Interviewer: The target is a MarR family transcriptional regulator from Streptomyces: MPPPFTTATDRTLMLLPFDKWISIDAVARRAKIDKDTALSVMRAGRRRGVLRTRGKGTAQQVMRVHPGPRRTIRRSAEPER

The starting antibody Fv, numbered sequentially along each chain, is: VH: QVQLVQSGAEVKKPGSSVKVSCKASGGSISNQKISWVRQAPGQGLEWMGWIYAFFGLTNYAQKFQGRVIITADESSNTAYMELNSLKSEDTAVYYCAKIAVVFDDDDGSSTTSFFDIWGQGTMVTVSS VL: DIVLTQTPLSLPVSLGDQASISCRSSQSLLDSYGNNLLHWYLQKPGQSPKLLIYKASNRASGVPDRFSGSGSGTDFTLKISRVEAEDLGVYFCSQSFQLTLRTFGAGTKLELK

In silico complex, binder last:
């Protein structure tokens, strides 16, 4: 069972600038954590839809993005787009 | 200064599970990134995974994914490693170790980490 | 995966000798900031490993000056200027360059002739 997100993970995600690509090292420095932990936070943020990633390994970068359109309950029949 | 004390040796049958404990003193376990490393008799060291309870995060080495569960209990200040579906090849000394992080002083974006404090080890023997 | 190759696997010495242990990595461990992400541990007989050197050349707290680390990129060396009895045991190099996988060398046993 995966551990739940905690306040510390949320706080780390909130440190990241919107719409700007930053390195994994920059994430680690901002949060005062090692790069392995930073990578795990970045993966959590990607799964939650609040980060995009690019690159590989130590060259990996992230960008905080605004959440997608909220799903609303709609009258029947319209396919999801 | 944090110290790590592990549970005692265990003898297990193939197919069973083992849960090794790692109790911290001199600091909170949740504030430490705790890694598990094992050493088969006469062999080198093999990393299994880590937990960082403060962040609610775990990570497992690919080899152990699906068989290992690493947890922490803040109330007892103890981390645990559970290894399931044991095989004779799992006979080893199992260590918990604290990961220390070092930051560069410059505008430097580099961080590094290593195992600075180790528990005393727990021998797990898997035999028919 | 990064493979770390240690030589020699066994190093017999007399007390007072200089000892030199090599660790070679299948890939460069030098990050973009100039740090070599290689570390050395000593495991004395019957004990858990203990950190000696981090980032190739930095002595951990309490480690005597007779221990020194050097090297960069793929080739690293640990030297002991004058071996003492407490230095006997197995020396492991380890890398932290890979973010999700830590690997260790097979070890070098420092033992009396």
């Amino acid at each position: 069972m995966p551990p739940p997100f905690t306040t510390a993970t949320d706080r780390t995600l909130m440190l990241l600038p919107f719409d700007k690509w930053i390195s994994i090292d920059a994430v680690a420095r901002r949060a005062k954590i090692d790069k392995d932990t930073a990578l795990s936070v970045m993966r959590a943020g990607r799964r939650r839809g609040v980060l995009r990633t690019r690159g590989k390994g130590t060259a990996q970068q992230v960008m905080r993005v605004h959440p997608g359109p909220r799903r609303t309950i709609r009258r029947s029949a319209e396919p999801e787009r | 200064q944090v110290q790590l004390v592990q549970s005692g040796a265990e003898v297990k049958k193939p197919g069973s599970s083992v849960k090794v404990s790692c109790k911290a003193s001199g600091g909170s376990i949740s504030n430490q990134k705790i890694s598990w490393v094992r050493q088969a008799p006469g062999q080198g060291l093999e990393w299994m995974g880590w937990i960082y309870a403060f962040f609610g995060l775990t990570n497992y080495a690919q080899k152990f994914q699906g068989r290992v569960i690493i947890t922490a209990d803040e109330s007892s200040n103890t981390a645990y490693m559970e290894l399931n579906s044991l095989k004779s090849e799992d006979t080893a000394v199992y260590y918990c170790a604290k990961i220390a992080v070092v930051f560069d002083d410059d505008d430097g974006s580099s961080t590094t980490s290593f195992f600075d404090i180790w528990g005393q080890g727990t021998m797990v023997t898997v035999s028919s | 995966d990064i493979v770390l190759t240690q030589t020699p696997l066994s190093l017999p010495v007399s007390l007072g000798d200089q000892a030199s242990i090599s660790c070679r990595s299948s890939q460069s461990l030098l990050d973009s900031y100039g740090n070599n992400l290689l570390h050395w541990y000593l495991q004395k007989p019957g004990q858990s490993p203990k950190l000696l050197i981090y980032k190739a050349s930095n002595r951990a707290s309490g480690v005597p000056d007779r221990f020194s680390g050097s090297g960069s990129g793929t080739d690293f060396t640990l030297k002991i200027s004058r071996v003492e009895a407490e230095d006997l045991g197995v020396y492991f190099c380890s890398q932290s360059f890979q973010l999700t996988l830590r690997t260790f060398g097979a070890g070098t046993k420092l033992e009396l002739k």

Designer: All structures and binding outcomes here are computed, with no measurements behind them.

Interviewer: Up, down, or flat: binding after VH F55G/VL L99E?

Designer: Far down, by prediction. VH F55 rests against target A8, I33, T37 and V41, and VL L99 against target K35, L39 and T58. The variant has no reliable pose. Lost hydrophobic packing is a plausible cause, but neither swap can be singled out. The starting design remains the current lead.

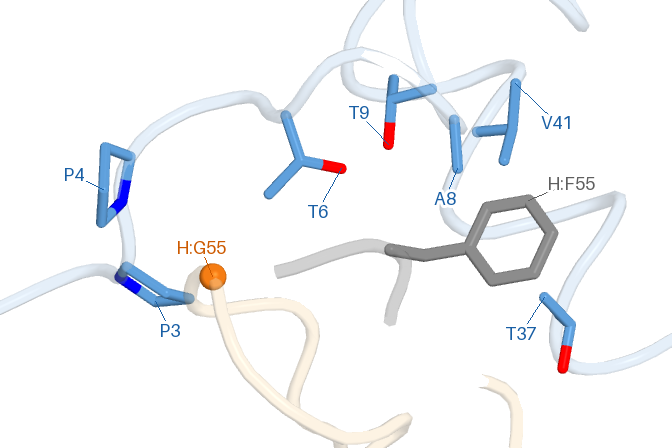
VH F55G overlaid on the earlier pose near target A8, T37 and V41, with the old side chain gray, the new one orange and target residues blue. The close-ups each come from a single predicted structure, whose polar contacts are dashed; the discussion ignores those that don't recur across predictions.

Interviewer: How's binding affected by VH Y52E/VL L99I?

Designer: Very negatively, in the prediction. VH Y52 gives up the ring that lies against target T37 for a charge, while VL L99 only changes its branching. Without a trustworthy pose, contacts cannot settle which matters. Both swaps are dropped.

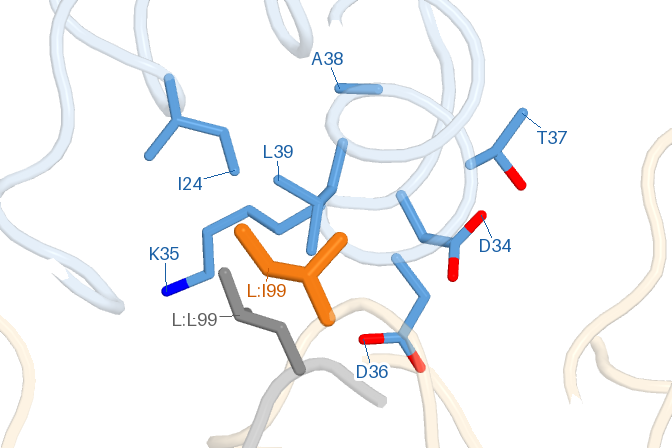
VL L99I overlaid on the earlier pose near target K35, D36 and L39.

Interviewer: Is VH G108D/T111S a gain-of-affinity pair?

Designer: Yes, predicted affinity improves. VH G108 grazes target R29, whereas aspartate holds no steady contact. VH T111 sits against target A28, whereas serine only brushes target D25, A28 and K35. These contacts don't explain the gain, but the pair becomes the current lead.

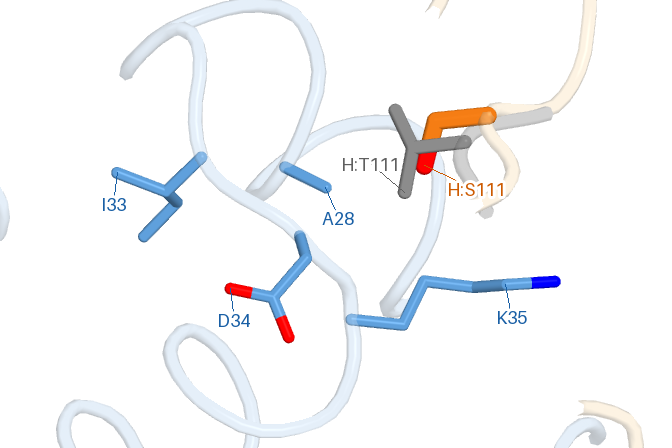
VH T111S beside target A28, I33, D34 and K35.

Interviewer: How does VH F54E stack up against the current lead?

Designer: Ahead of it on predicted binding. Glutamate keeps the contact with target A8, adding a backbone hydrogen bond to target T6 and a salt bridge to target R11. A polar residue may suit this spot better than an aromatic ring. The swap is kept.

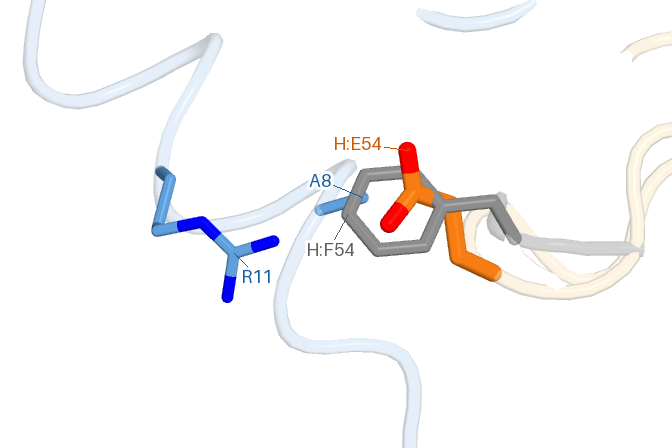
VH F54E beside target A8 and R11.

Interviewer: Is VH S110N/VL L99Q favourable or unfavourable for binding?

Designer: Unfavourable, as modelled. At VH 110, asparagine hydrogen-bonds to target K35 as serine does. VL Q99 keeps leucine's contact with target K35 but loses target L39. The cause could lie with either swap, and neither is kept.

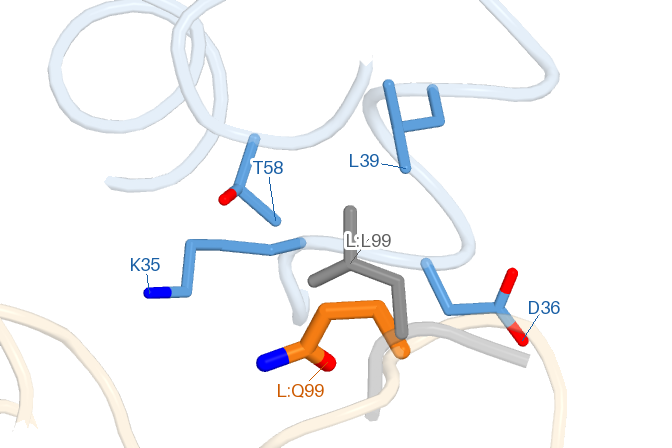
VL L99Q beside target K35, D36, L39 and T58.

Interviewer: Up, down, or flat after VH E54F/D106G?

Designer: Predicted binding goes down. Phenylalanine still touches target A8 but forfeits the bonds to target T6 and R11, and VH G106 loses aspartate's backbone hydrogen bond to target R29. Undoing the earlier gain probably contributes, so glycine's own effect is unclear. The current lead stands.

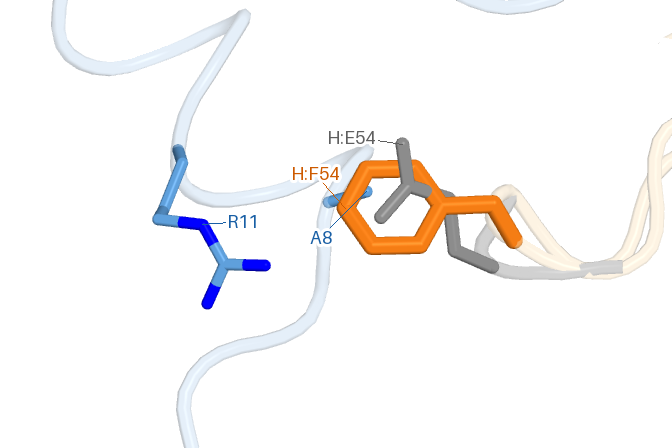
VH E54F beside target A8 and R11.

Interviewer: How's binding affected by VH S109G?

Designer: It isn't, really, in the prediction. Serine hydrogen-bonds to target R29, and glycine does so through its backbone, suggesting the hydroxyl is dispensable. The current lead is unchanged.

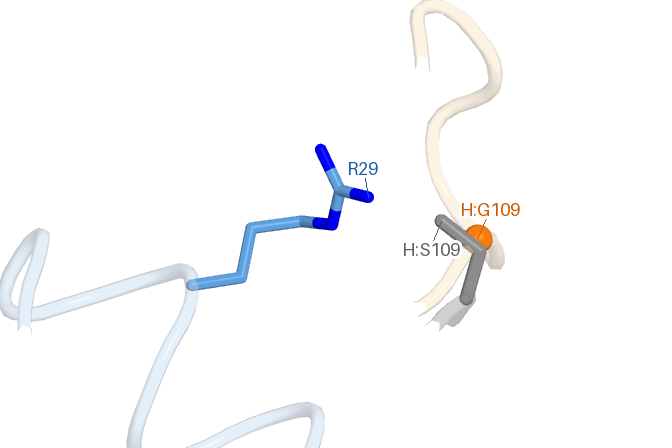
VH S109G beside target R29.

Interviewer: Is VL L99F a gain-of-affinity swap?

Designer: No, computed affinity is about the same. The ring keeps target K35 and L39 and also reaches target I24, G57 and T58, while VL T100 gains a backbone hydrogen bond to target D36. The broader contact brings no evident benefit, so leucine stays.

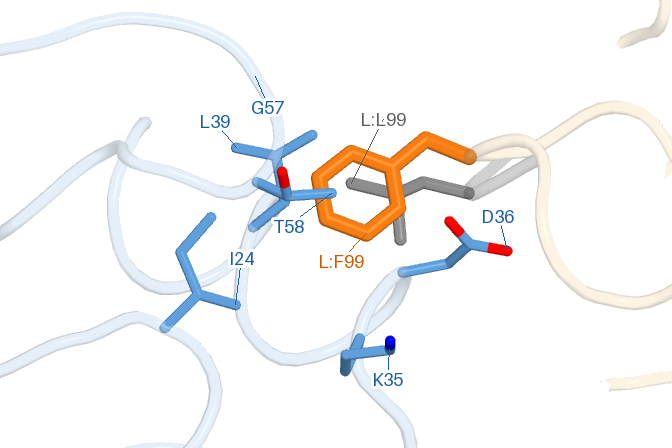
VL L99F among target I24, K35, L39, G57 and T58.

Interviewer: How does VH D107E compare with the current lead?

Designer: Roughly level in modelled binding. Both acids make a backbone hydrogen bond to target R29, which presumably depends little on side-chain length. Aspartate stays.

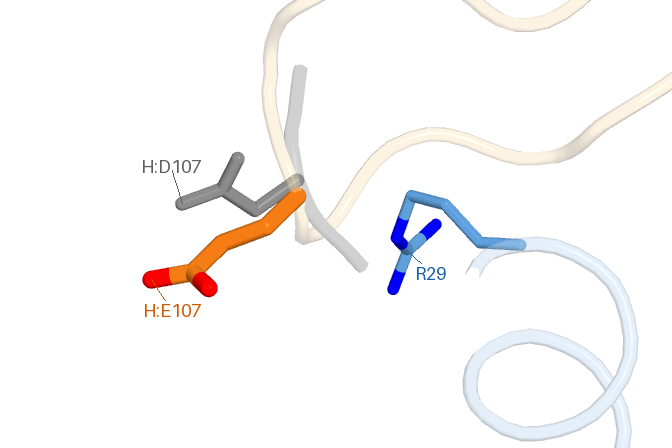
VH D107E beside target R29.

Interviewer: Is VH E54S favourable or unfavourable?

Designer: Neither; the prediction looks neutral. Serine trades glutamate's contacts with target T6, A8 and R11 for a backbone-to-backbone hydrogen bond with target A8. The salt bridge therefore seems optional, and the earlier gain may come from replacing phenylalanine with something polar. Glutamate stays.

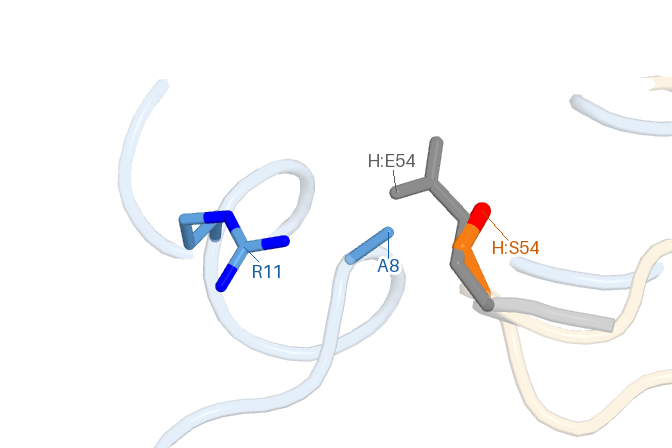
VH E54S beside target A8 and R11.

Interviewer: Up, down, or flat after VH F103M/VL L99T?

Designer: Flat, by prediction. Methionine keeps target R29 and K32 but loses target A28. Threonine keeps target K35 and exchanges target L39 for D36 and T58. Elsewhere, VH W50, VH S113 and VL Y33 gain contacts, while VH D104 loses its backbone bond to target R29. These changes may offset one another, and the pair isn't kept.

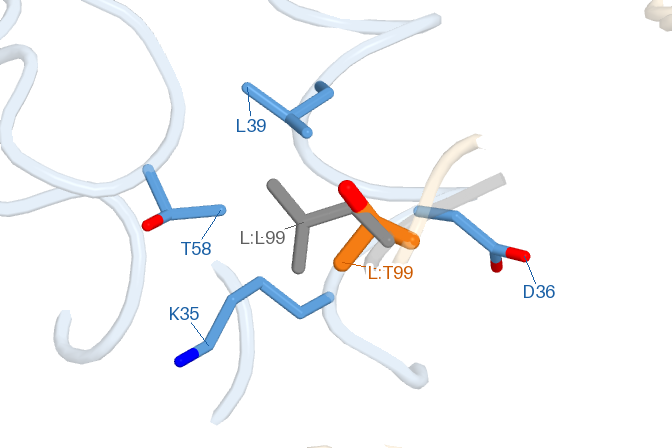
VL L99T beside target K35, D36, L39 and T58.

Interviewer: How's binding affected by VH Y52K/S109T?

Designer: Negatively, as computed. Lysine still touches target T37, and threonine keeps a hydrogen bond to target R29 while adding a backbone one. However, VH K33 and F55 lose hydrogen bonds to target T37 and T9, respectively. The tyrosine ring may help position its neighbours, though this pair doesn't isolate it. Both swaps are dropped.

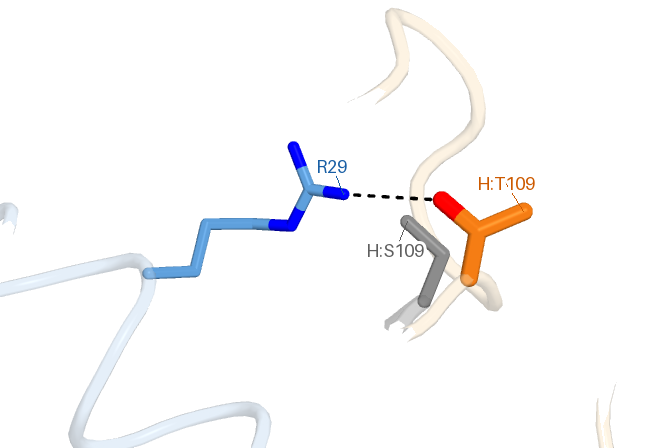
VH S109T beside target R29.

Interviewer: Does VH L57M/S111L gain affinity?

Designer: No, it reduces predicted affinity. Methionine adds target V41 to leucine's contact with target S40. VH L111 presses against target A28 and R29, where serine only skims the surface. Meanwhile, VH F103 loses target A28 and VH D104 loses its bond to target R29. Bulk at VH 111 may crowd the loop, but methionine could also contribute. The current lead holds.

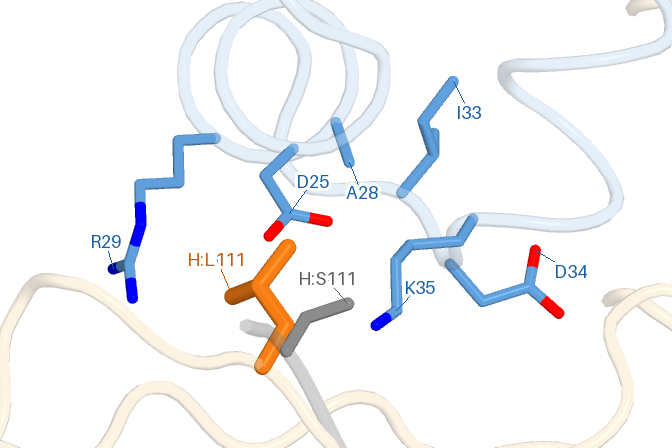
VH S111L near target D25, A28, R29 and K35.

Interviewer: How does VH V101K stack up against the current lead?

Designer: About level in predicted binding. Valine lies against target I33 and D34, while lysine finds no lasting partner. VH F103 loses target A28, and VH D104 and D107 lose their backbone bonds to target R29, though VH W50 gains target S40. The contacts don't explain why this costs so little. Valine stays.

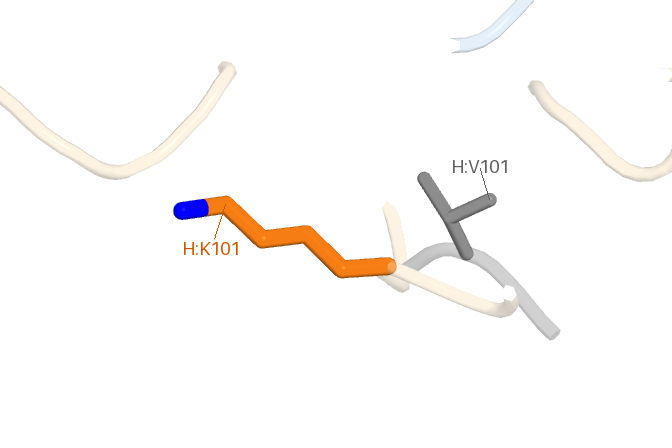
VH V101K, with the old binder overlaid on the new pose and no target residue near enough to draw.

Interviewer: Is VH F55V/D108W favourable or unfavourable?

Designer: Strongly unfavourable, by prediction. Valine keeps target T9 and T37 but loses target T6, A8, I33 and V41. Tryptophan settles against target A28, K32 and I33, whereas aspartate only grazes target R29. The pose shifts, and VH K33, W50 and E54 lose packing contacts. Both designs that shrink VH F55 fare badly, suggesting its ring anchors the interface, although each carries another swap. Neither change is kept.

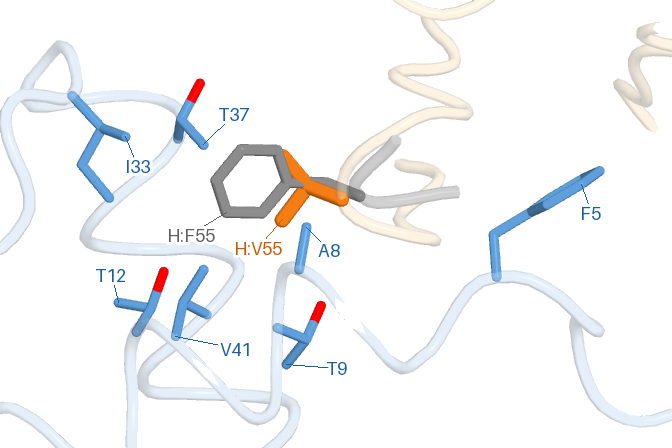
VH F55V among target A8, T9, I33, T37 and V41.

Interviewer: Up, down, or flat after VH S109G/VL T100F?

Designer: Up, as modelled. VH G109 only brushes target D25 and R29, giving up serine's hydrogen bond. VL T100 hardly reaches target D36, but phenylalanine makes a backbone hydrogen bond to it and lies against target D36, L39 and R43. Since VH S109G alone looks neutral, VL T100F probably supplies the gain, perhaps by covering the leucine and the arginine's nonpolar stem. This design becomes the current lead.

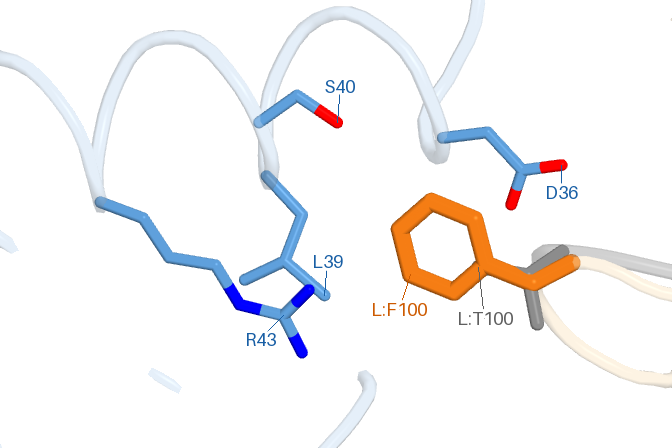
VL T100F beside target D36, L39, S40 and R43.

Interviewer: How's binding affected by VH D107E in this background?

Designer: Hardly at all, by prediction. The backbone bond to target R29 persists, and VH S113 loses contact with target D34 at no apparent cost. Aspartate stays.

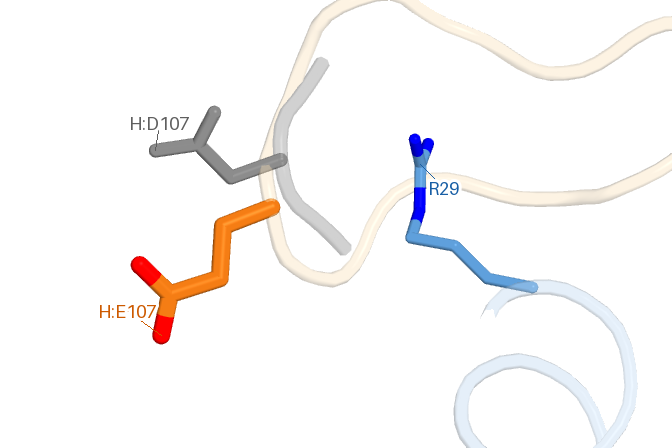
VH D107E near target R29.

Interviewer: Which design is best overall?

Designer: The one carrying VH F54E/G108D/S109G/T111S and VL T100F. Its predicted binding is far better than the starting design's, with moderate confidence in the modelled interface. Its sequence is: VH: QVQLVQSGAEVKKPGSSVKVSCKASGGSISNQKISWVRQAPGQGLEWMGWIYAEFGLTNYAQKFQGRVIITADESSNTAYMELNSLKSEDTAVYYCAKIAVVFDDDDDGSSTSFFDIWGQGTMVTVSS VL: DIVLTQTPLSLPVSLGDQASISCRSSQSLLDSYGNNLLHWYLQKPGQSPKLLIYKASNRASGVPDRFSGSGSGTDFTLKISRVEAEDLGVYFCSQSFQLFLRTFGAGTKLELK

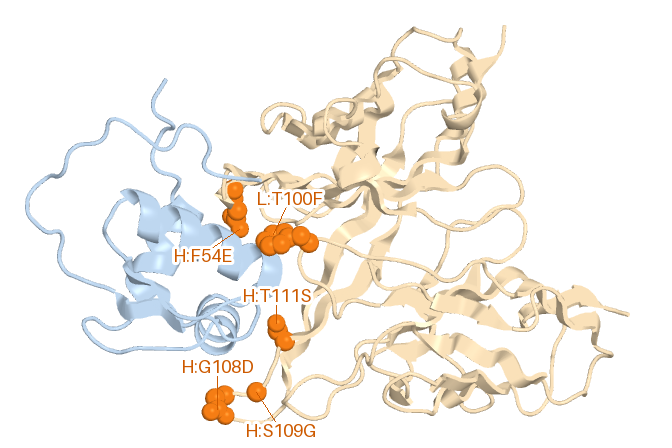
The whole final complex, with the target pale blue, the binder pale orange and side chains that differ from the start as orange spheres.

Interviewer: What does this target want from a binder?

Designer: The predictions favour aromatic rings at VH 55, against target A8, I33, T37 and V41, and at VL 100, against target L39 and R43. Tyrosine at VH 52 also seems worth keeping. VH K33 and VL R102 supply positive charges for target D34 and D36, though neither is varied here.

They also favour a polar residue at VH 54 and probably a small one at VH 111. The CDR-H3 loop meets target R29 largely through backbone hydrogen bonds and tolerates modest swaps at VH 107 and 109. Extra bulk at VL 99 brings no predicted gain. The changes to avoid, on evidence from paired swaps, are shrinking VH F55, putting a charge at VH 52 and enlarging VH 111.